A binding site made of exposed strands and loops, with acidic, basic and hydrophobic side chains lying close together, poses a problem of chemical bookkeeping. Covering its nonpolar groups also strips water from their polar neighbours, and a binder has to repay that cost. The site considered here belongs to a DUF2283 domain-containing protein from Corynebacterium, and the binder is a 67-residue minibinder built from strands and helices.

The target has the sequence: MKFTFEVPAPLQQVAPISYYESLLSNYRYRDISFLEMSTTGKILGECTIGENNYTIQGSECDGLISSIEILDVREADSFLDIPLSLPNRKFVKALKDLSIEFKHDRDGINIHHENRVIALSYQFGKVAAICWASE

The starting design has the sequence: SNYSDEWEVLEYQRLKNGHYLVILREKKTGKYFSYLLTPEEIDYIKREAKRRGMEFYDYLIDYLLDN

The predicted pose of the binder on its target:
Amino acid sequence: MKFTFEVPAPLQQVAPISYYESLLSNYRYRDISFLEMSTTGKILGECTIGENNYTIQGSECDGLISSIEILDVREADSFLDIPLSLPNRKFVKALKDLSIEFKHDRDGINIHHENRVIALSYQFGKVAAICWASE
Amino acid sequence: SNYSDEWEVLEYQRLKNGHYLVILREKKTGKYFSYLLTPEEIDYIKREAKRRGMEFYDYLIDYLLDN
Repeated sequence: MKFTFEVPAPLQQVAPISYYESLLSNYRYRDISFLEMSTTGKILGECTIGENNYTIQGSECDGLISSIEILDVREADSFLDIPLSLPNRKFVKALKDLSIEFKHDRDGINIHHENRVIALSYQFGKVAAICWASE
Repeated sequence: SNYSDEWEVLEYQRLKNGHYLVILREKKTGKYFSYLLTPEEIDYIKREAKRRGMEFYDYLIDYLLDN
């Protein structure tokens, strides 16, 4: 999948988390299946995006989705055309070459873009998760 | 643990799809990070924690934050 600053199209149709728990079969997430609620109140789902079935995590604030996260990016995926398979140092270098403002540390990268934070989280020396959050 | 004074496990849960959700929180900033682990990775972490004489959560934190 080629990820960008925009939430992937199947995930842009996410309604408030309360709809994941609805028994009324309100068809708002045609491409998302509910897995469960976490003990901290996060919604866990699965969504097919392109050729892959991703595990997603949703958080809400005041009845609205405040963030959506893909927990398991794949080796062939990219962010802003930068391969997510790159080691962290090479990924950060490629990202700097795009002349965008971001902060990074040992755990990941935060990009402020318009009214969003895009958080890329590392696992085992590579980006493993991407979160789109409202500021 | 190298990190237990600064980090805590907020969430450790096996999901219906067979994977494990782990949420770590950095105490000083309140930032949290979500990890998805396979049962095989969790089994490895359990064995390695036992071998090192560490509590499971202490080694889990070290495993996820050390590379």

Every structure and outcome described here comes from prediction, and none from measurement. Each candidate is made from the best design so far, called the template, and is judged against it.

The first candidate combines K31Q and S34H, and its interface with the target is predicted to be less stable. Both substitutions lie in the binder's third strand, where one removes a positive charge and the other replaces a small hydroxyl with an imidazole ring. Neither the starting design nor this candidate can be placed reliably on the target, so contacts cannot explain the result.

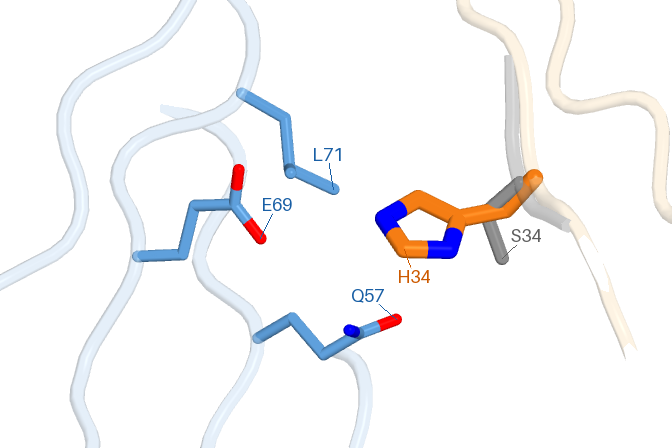
S34H is shown near target Gln57, Glu69 and Leu71, with the old binder laid onto the new pose, the old side chain in gray, the new one in orange and target residues in blue. Each close-up shows one of several predicted models, with close polar atoms joined by dashes; the text goes by what most predictions agree on, which may be fewer bonds.

Judged against the template, the variant carrying K16W and L21N has a looser predicted hold on the target. A flexible lysine in a binder loop becomes a bulky aromatic, and a leucine in the second strand becomes a polar residue less suited to sheets. Either could be responsible, and the binding geometry is too uncertain to separate them.

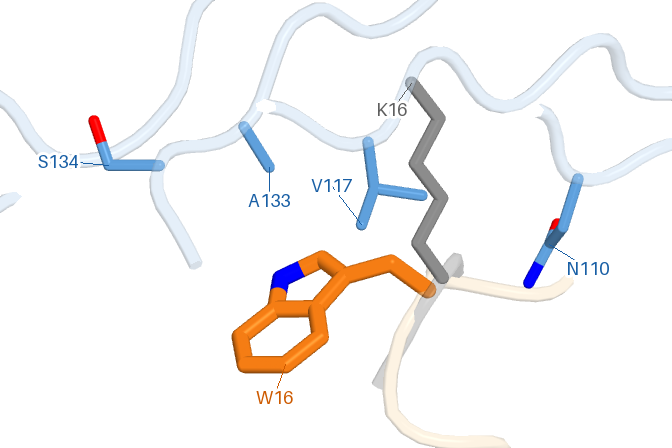
K16W is shown with target Asn110, Val117, Ala133 and Ser134, the old binder laid onto the new pose.

With L65D, the binder is expected to bind the target less tightly. The substitution puts a short, negatively charged side chain in the second helix. Aspartate supports helices poorly compared with leucine, which may contribute, although there is no dependable pose in which to examine its surroundings.

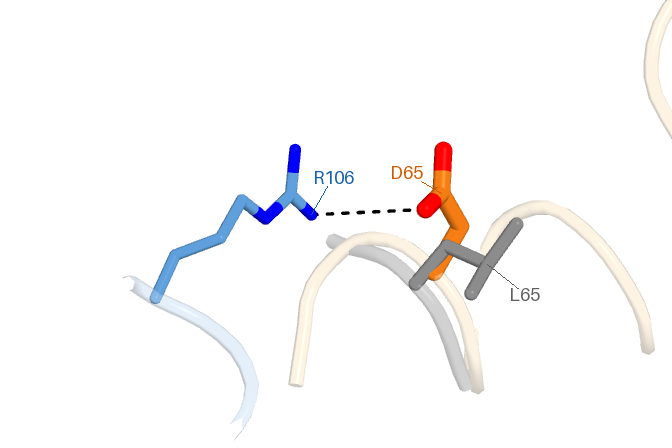
L65D is shown with target Arg106, the old binder superposed on the new pose.

If Y35R and E41R are engineered into the binder, the target is predicted to find it a looser partner. The third strand loses an aromatic ring, the first helix undergoes a charge reversal, and the binder becomes markedly more positive. Its placement remains unresolved, and the loss cannot be assigned to either substitution.

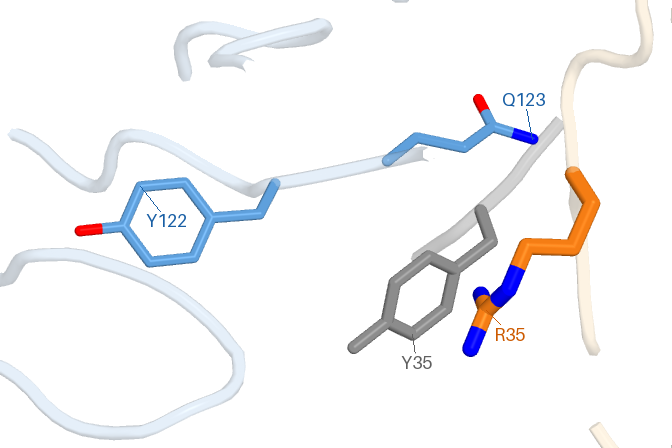
Y35R is shown with target Tyr122 and Gln123.

The modelled interface after Q13L is less stable. Leucine keeps roughly the bulk of the binder's Gln13, in the first strand, but its side chain cannot form hydrogen bonds. A role for the amide is a reasonable inference, though this poorly defined complex cannot confirm it.

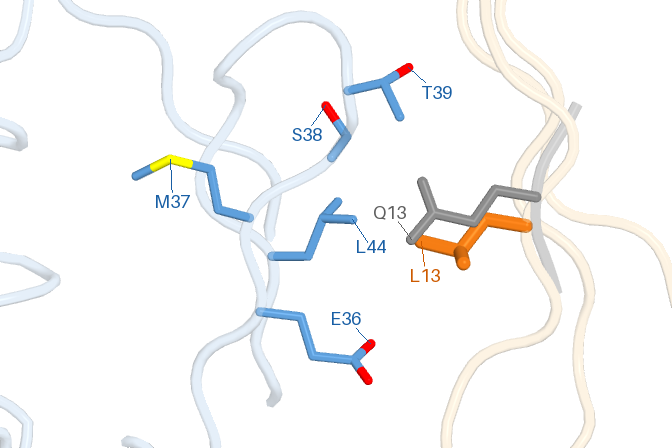
Q13L is shown with target Glu36, Met37, Ser38, Thr39 and Leu44.

Against the template, the L15V variant's computed hold on the target is looser. Valine is hydrophobic and well suited to the first strand, but it is shorter than leucine. Lost reach may be the cause, although no trustworthy contacts are available to test that idea.

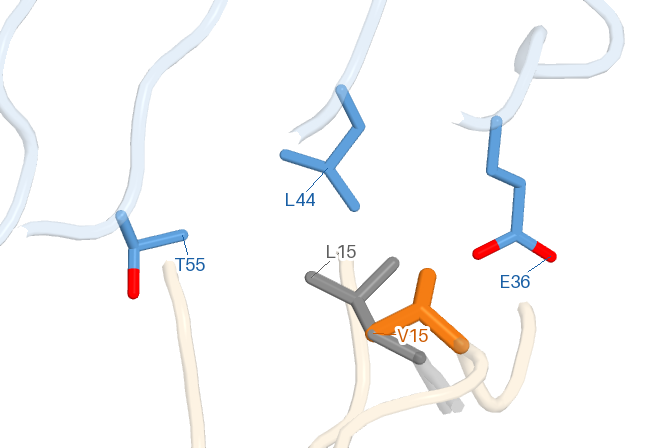
L15V is shown with target Glu36, Leu44 and Thr55.

With N17L, the binder is predicted to bind less tightly. The binder's Asn17 lies in a loop, where asparagine can both form hydrogen bonds and adopt backbone angles unfavorable to leucine. With the pose unsettled, either property might matter.

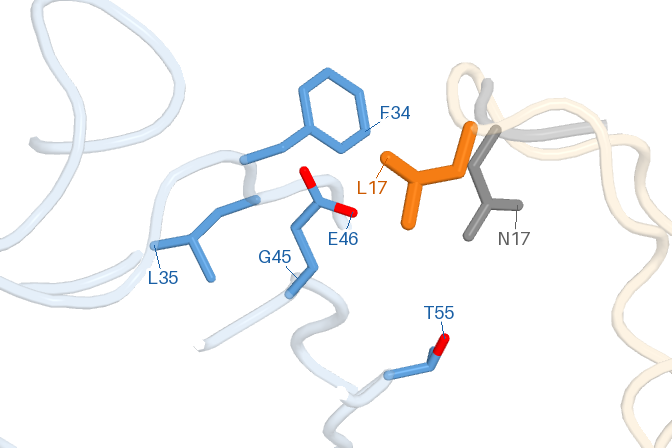
N17L is shown with target Phe34, Leu35, Gly45, Glu46 and Thr55.

Introducing E11T and N17M together is expected to give the target a looser partner. The binder's first strand trades a carboxylate for a shorter, neutral side chain, and loop position 17 again turns hydrophobic. The result agrees with N17L, but the substitutions are confounded and the docking is still uncertain.

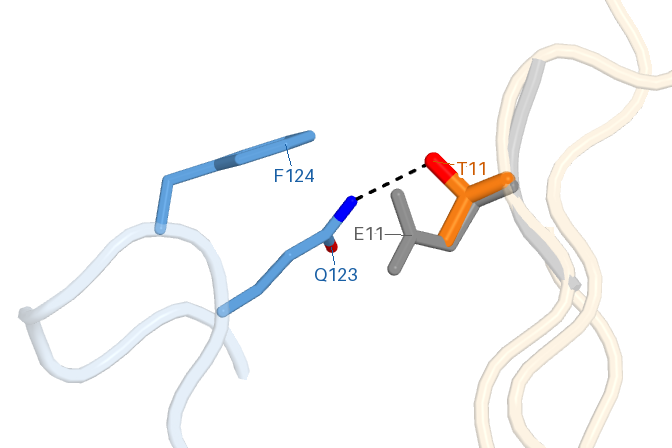
E11T is shown with target Gln123 and Phe124, the old binder laid onto the new pose.

After Q13V, the interface is predicted to be less stable, again without a well-defined pose. Valine favors strands, so poor strand propensity is an unlikely explanation. Since leucine also loses at binder position 13, the simplest inference is that both substitutions remove a useful polar group.

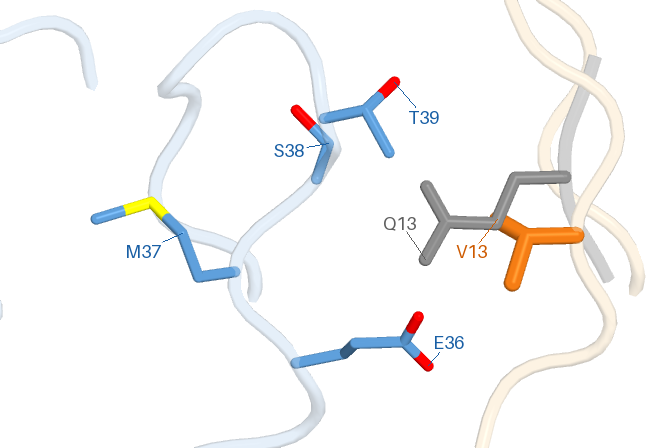
Q13V is shown with target Glu36, Met37, Ser38 and Thr39.

Judged against the template, the L65R variant's predicted hold on the target is far firmer. The binder now takes up a well-defined position, in which Arg65 of its second helix forms a salt bridge with target Asp107 and a backbone hydrogen bond to target Arg106. It also lies close to the positive charge of Arg106, a cost that the pairing with Asp107 seems to outweigh. Neither leucine nor aspartate could supply that pairing, which fits their poorer showing. The L65R design becomes the template.

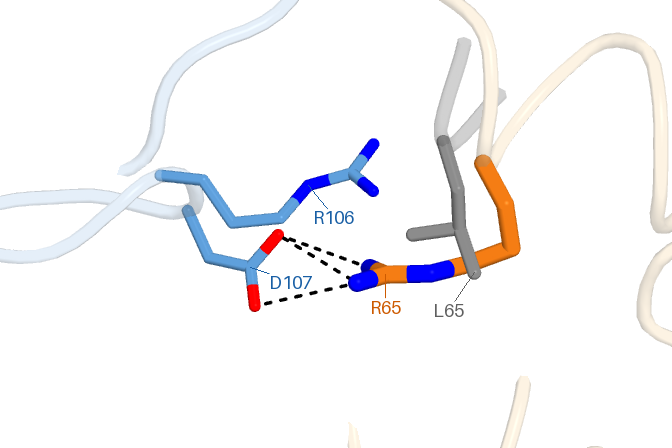
L65R is shown with target Arg106 and Asp107.

With L64N, the binder is computed to bind less tightly. Leu64, in its second helix, only grazes target Gln123, whereas asparagine rests against both Gln123 and Phe124. The pose also shifts, bringing binder Leu37 and Glu41 against target Phe124, and binder Arg65 against target Arg106. Meanwhile binder Lys16 loses its packing with target Phe34 and Glu36 and its backbone hydrogen bond to Glu36. The gains at the target's loops apparently fail to repay the losses along its strand.

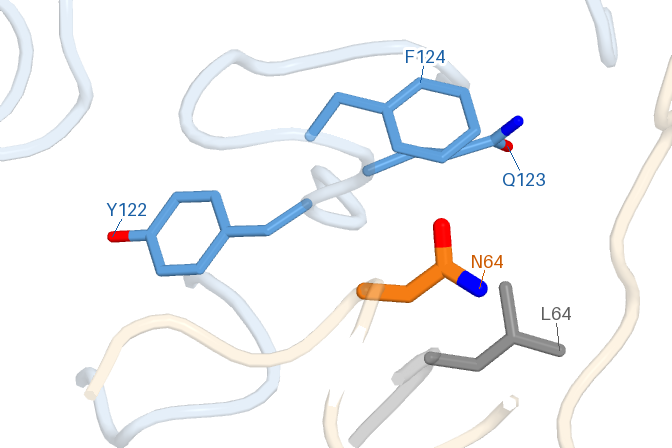
L64N is shown with target Tyr122, Gln123 and Phe124, the old binder superposed on the new pose.

If H19K and F33L are built into the binder, the target is predicted to find it a tighter partner. In the binder's second strand, His19 makes only marginal contact with target Thr55, while Lys19 forms a salt bridge with target Asp72, despite the like charge of nearby target Arg74. In the third strand, Leu33 lies against target Asp107 as phenylalanine does in the template. Elsewhere, binder Lys16 gains a hydrogen bond to the backbone of target Leu35, and binder Asn67 loses its backbone hydrogen bond to target Gln123. The new salt bridge is a plausible contributor, but neither substitution is tested alone. Both are carried forward.

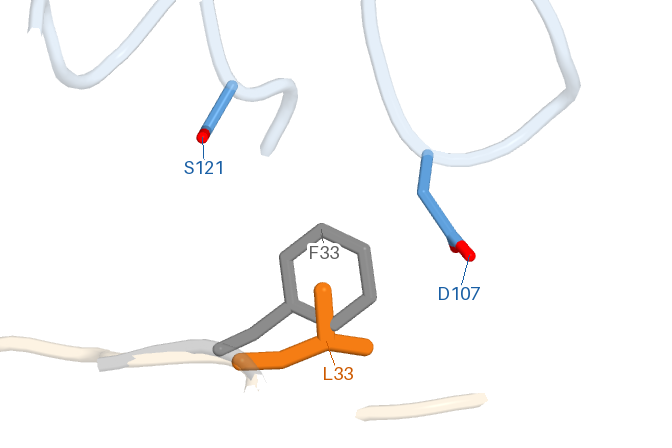
F33L is shown with target Asp107 and Ser121.

The predicted interface after R65E is less stable. Glutamate keeps the backbone hydrogen bond to target Arg106 but reverses the electrostatics, forming a salt bridge with Arg106 while approaching the like charge of target Asp107. Binder Asn67 also loses its packing and its main-chain hydrogen bond with target Phe124. The alternative salt bridges thus seem unequal, perhaps because pairing with Asp107 better positions the binder's C-terminus, a reading that also fits L65D.

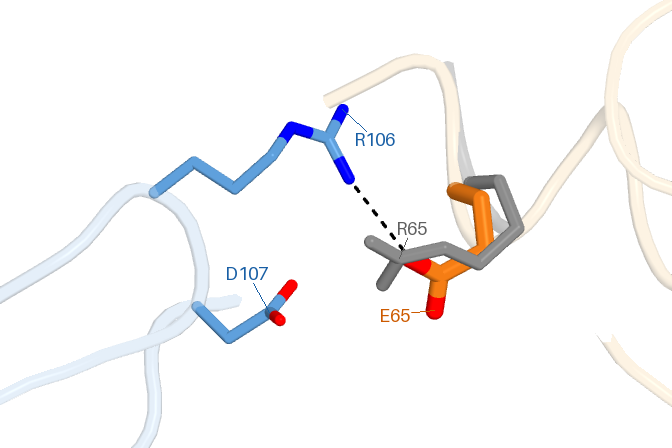
R65E is shown with target Arg106 and Asp107.

Compared with the template, the N17Q variant's modelled hold is neither appreciably firmer nor looser. The longer amide preserves the loop's hydrogen bonds to target Glu46 and Thr55 and still lies against Glu46, while its other packing partner changes from target Leu35 to Phe34. Binder Glu11 gains a hydrogen bond to target Ser38. Set beside N17L, this suggests that the amide matters more than its exact reach. The template keeps Asn17.

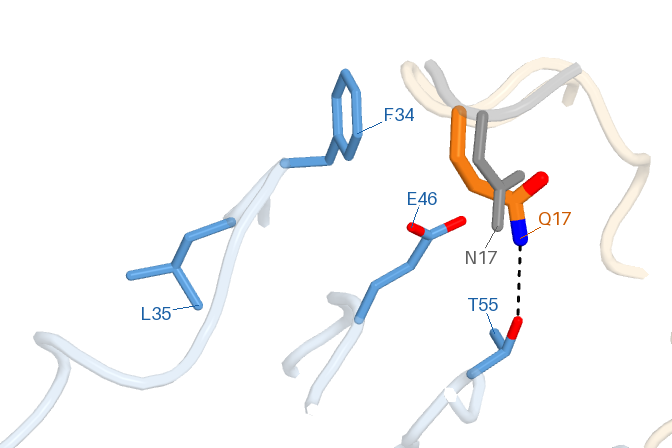
N17Q is shown with target Phe34, Leu35, Glu46 and Thr55.

With K31R, the binder is expected to bind about as tightly as before. Lys31, in its third strand, forms salt bridges with target Asp105 and Asp107, whereas arginine pairs only with Asp107, and binder Leu33 loses contact with that residue. The contacts alone do not explain why these losses cost so little, though keeping a positive charge beside the acidic patch may be enough. Lys31 is retained.

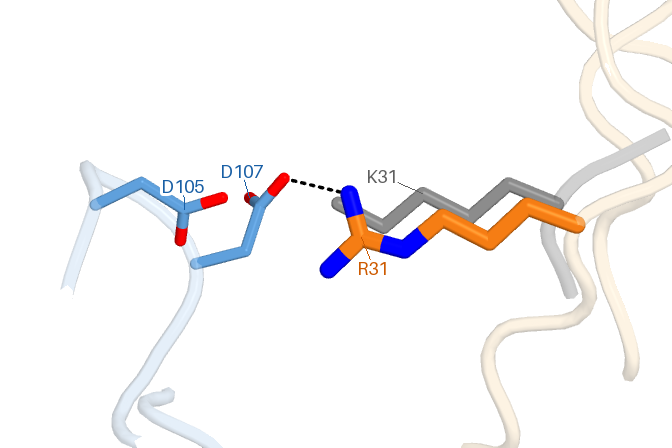
K31R is shown with target Asp105 and Asp107.

Engineering Q13R into the binder makes it a looser predicted partner for the target. Binder Gln13 hydrogen-bonds to target Glu36 and lies against Ser38. Arginine gives up the Ser38 contact, packs against Glu36 in a salt bridge and donates a hydrogen bond to the backbone of target Met37. These contacts look favorable and do not account for the loss, which may reflect the cost of confining and desolvating a larger charged group. Glutamine outranks leucine, valine and arginine here.

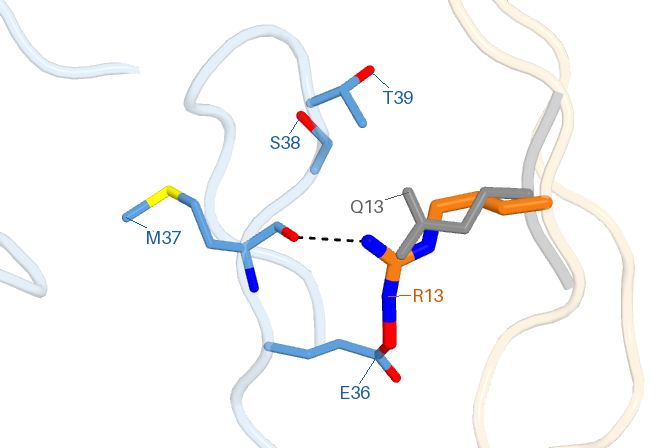
Q13R is shown with target Glu36, Met37, Ser38 and Thr39.

The interface after Y32E is predicted to be more stable. Tyr32, in the binder's third strand, has no persistent contact with the target, whereas glutamate forms a salt bridge with target Lys42. The gain probably comes from giving an idle position a complementary charge at no evident cost to other contacts. Y32E joins the template.

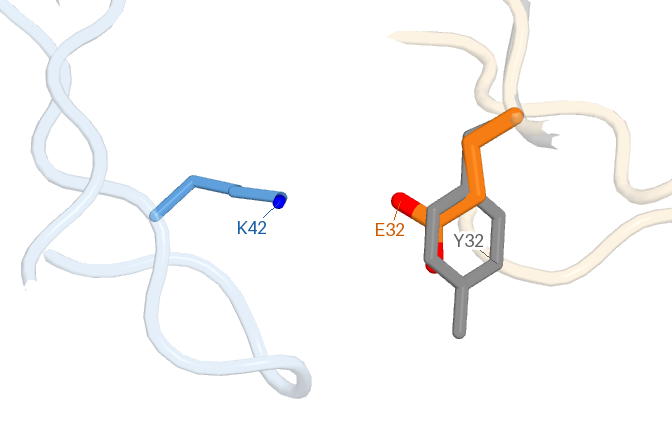
Y32E is shown with target Lys42.

Judged against this template, the Y63W variant's computed hold is essentially unchanged. Tyrosine and tryptophan at this position in the binder's second helix both rest against target Phe124. Either ring seems sufficient for that contact, and the template keeps Tyr63.

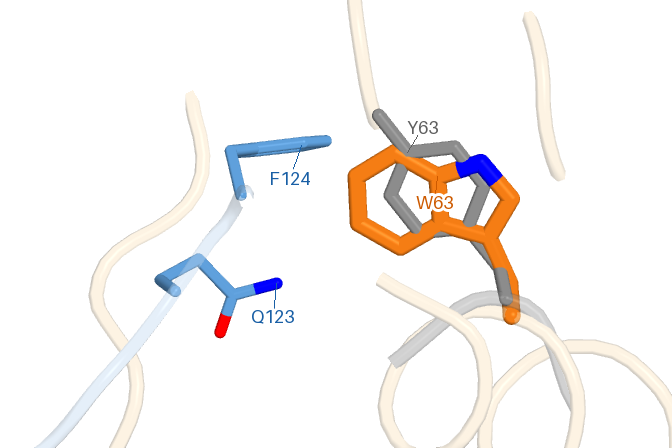
Y63W is shown with target Gln123 and Phe124.

The best design of the series carries L65R, H19K, F33L and Y32E. It ranks far above the starting design, and its interface is predicted with confidence.

Its sequence is: SNYSDEWEVLEYQRLKNGKYLVILREKKTGKELSYLLTPEEIDYIKREAKRRGMEFYDYLIDYLRDN

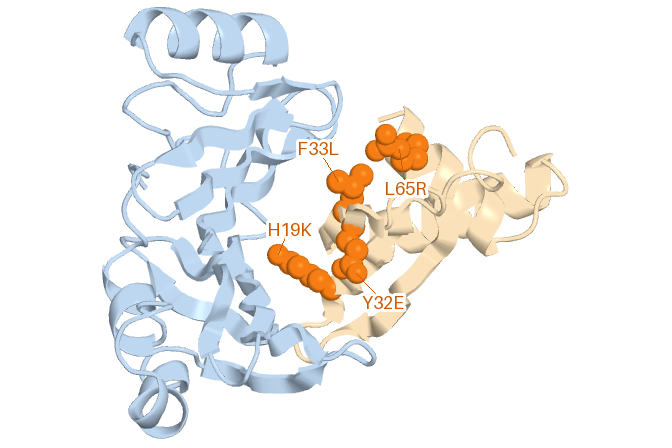
The whole final complex is shown with the target in pale blue, the binder in pale orange and the side chains that differ from the start as orange spheres.

Taken together, the predictions favor a binder whose charges are matched locally to those of the target. The strongest case is arginine at binder position 65, paired with target Asp107. Lysine or arginine at position 31 serves the same acidic loop, and glutamate at 32 meets target Lys42. Lysine at 19 pairs with target Asp72, although its benefit is seen only together with leucine at 33.

Along the target's strands, the predictions favor neutral amides, with glutamine at binder position 13 facing target Glu36, and asparagine or glutamine at 17 facing target Glu46 and Thr55. In the final model, binder Glu11 hydrogen-bonds to target Thr39 and Thr40, binder Lys16 engages target Phe34 through Glu36, and binder Ser34 hydrogen-bonds to target Gln57. Packing comes from binder Leu15 and Leu21 against target Leu44, binder Tyr35 against target Gln123, and an aromatic ring at binder position 63 against target Phe124. These contacts may explain several early losses, though paired substitutions leave individual roles uncertain.

The predictions disfavor an acidic residue at binder position 65, aliphatic replacements for the amides at 13 and 17, arginine at 13 and the shorter valine at 15. They also disfavor changes such as L64N, which add contacts in one place while drawing the binder away from target Phe34 and Glu36.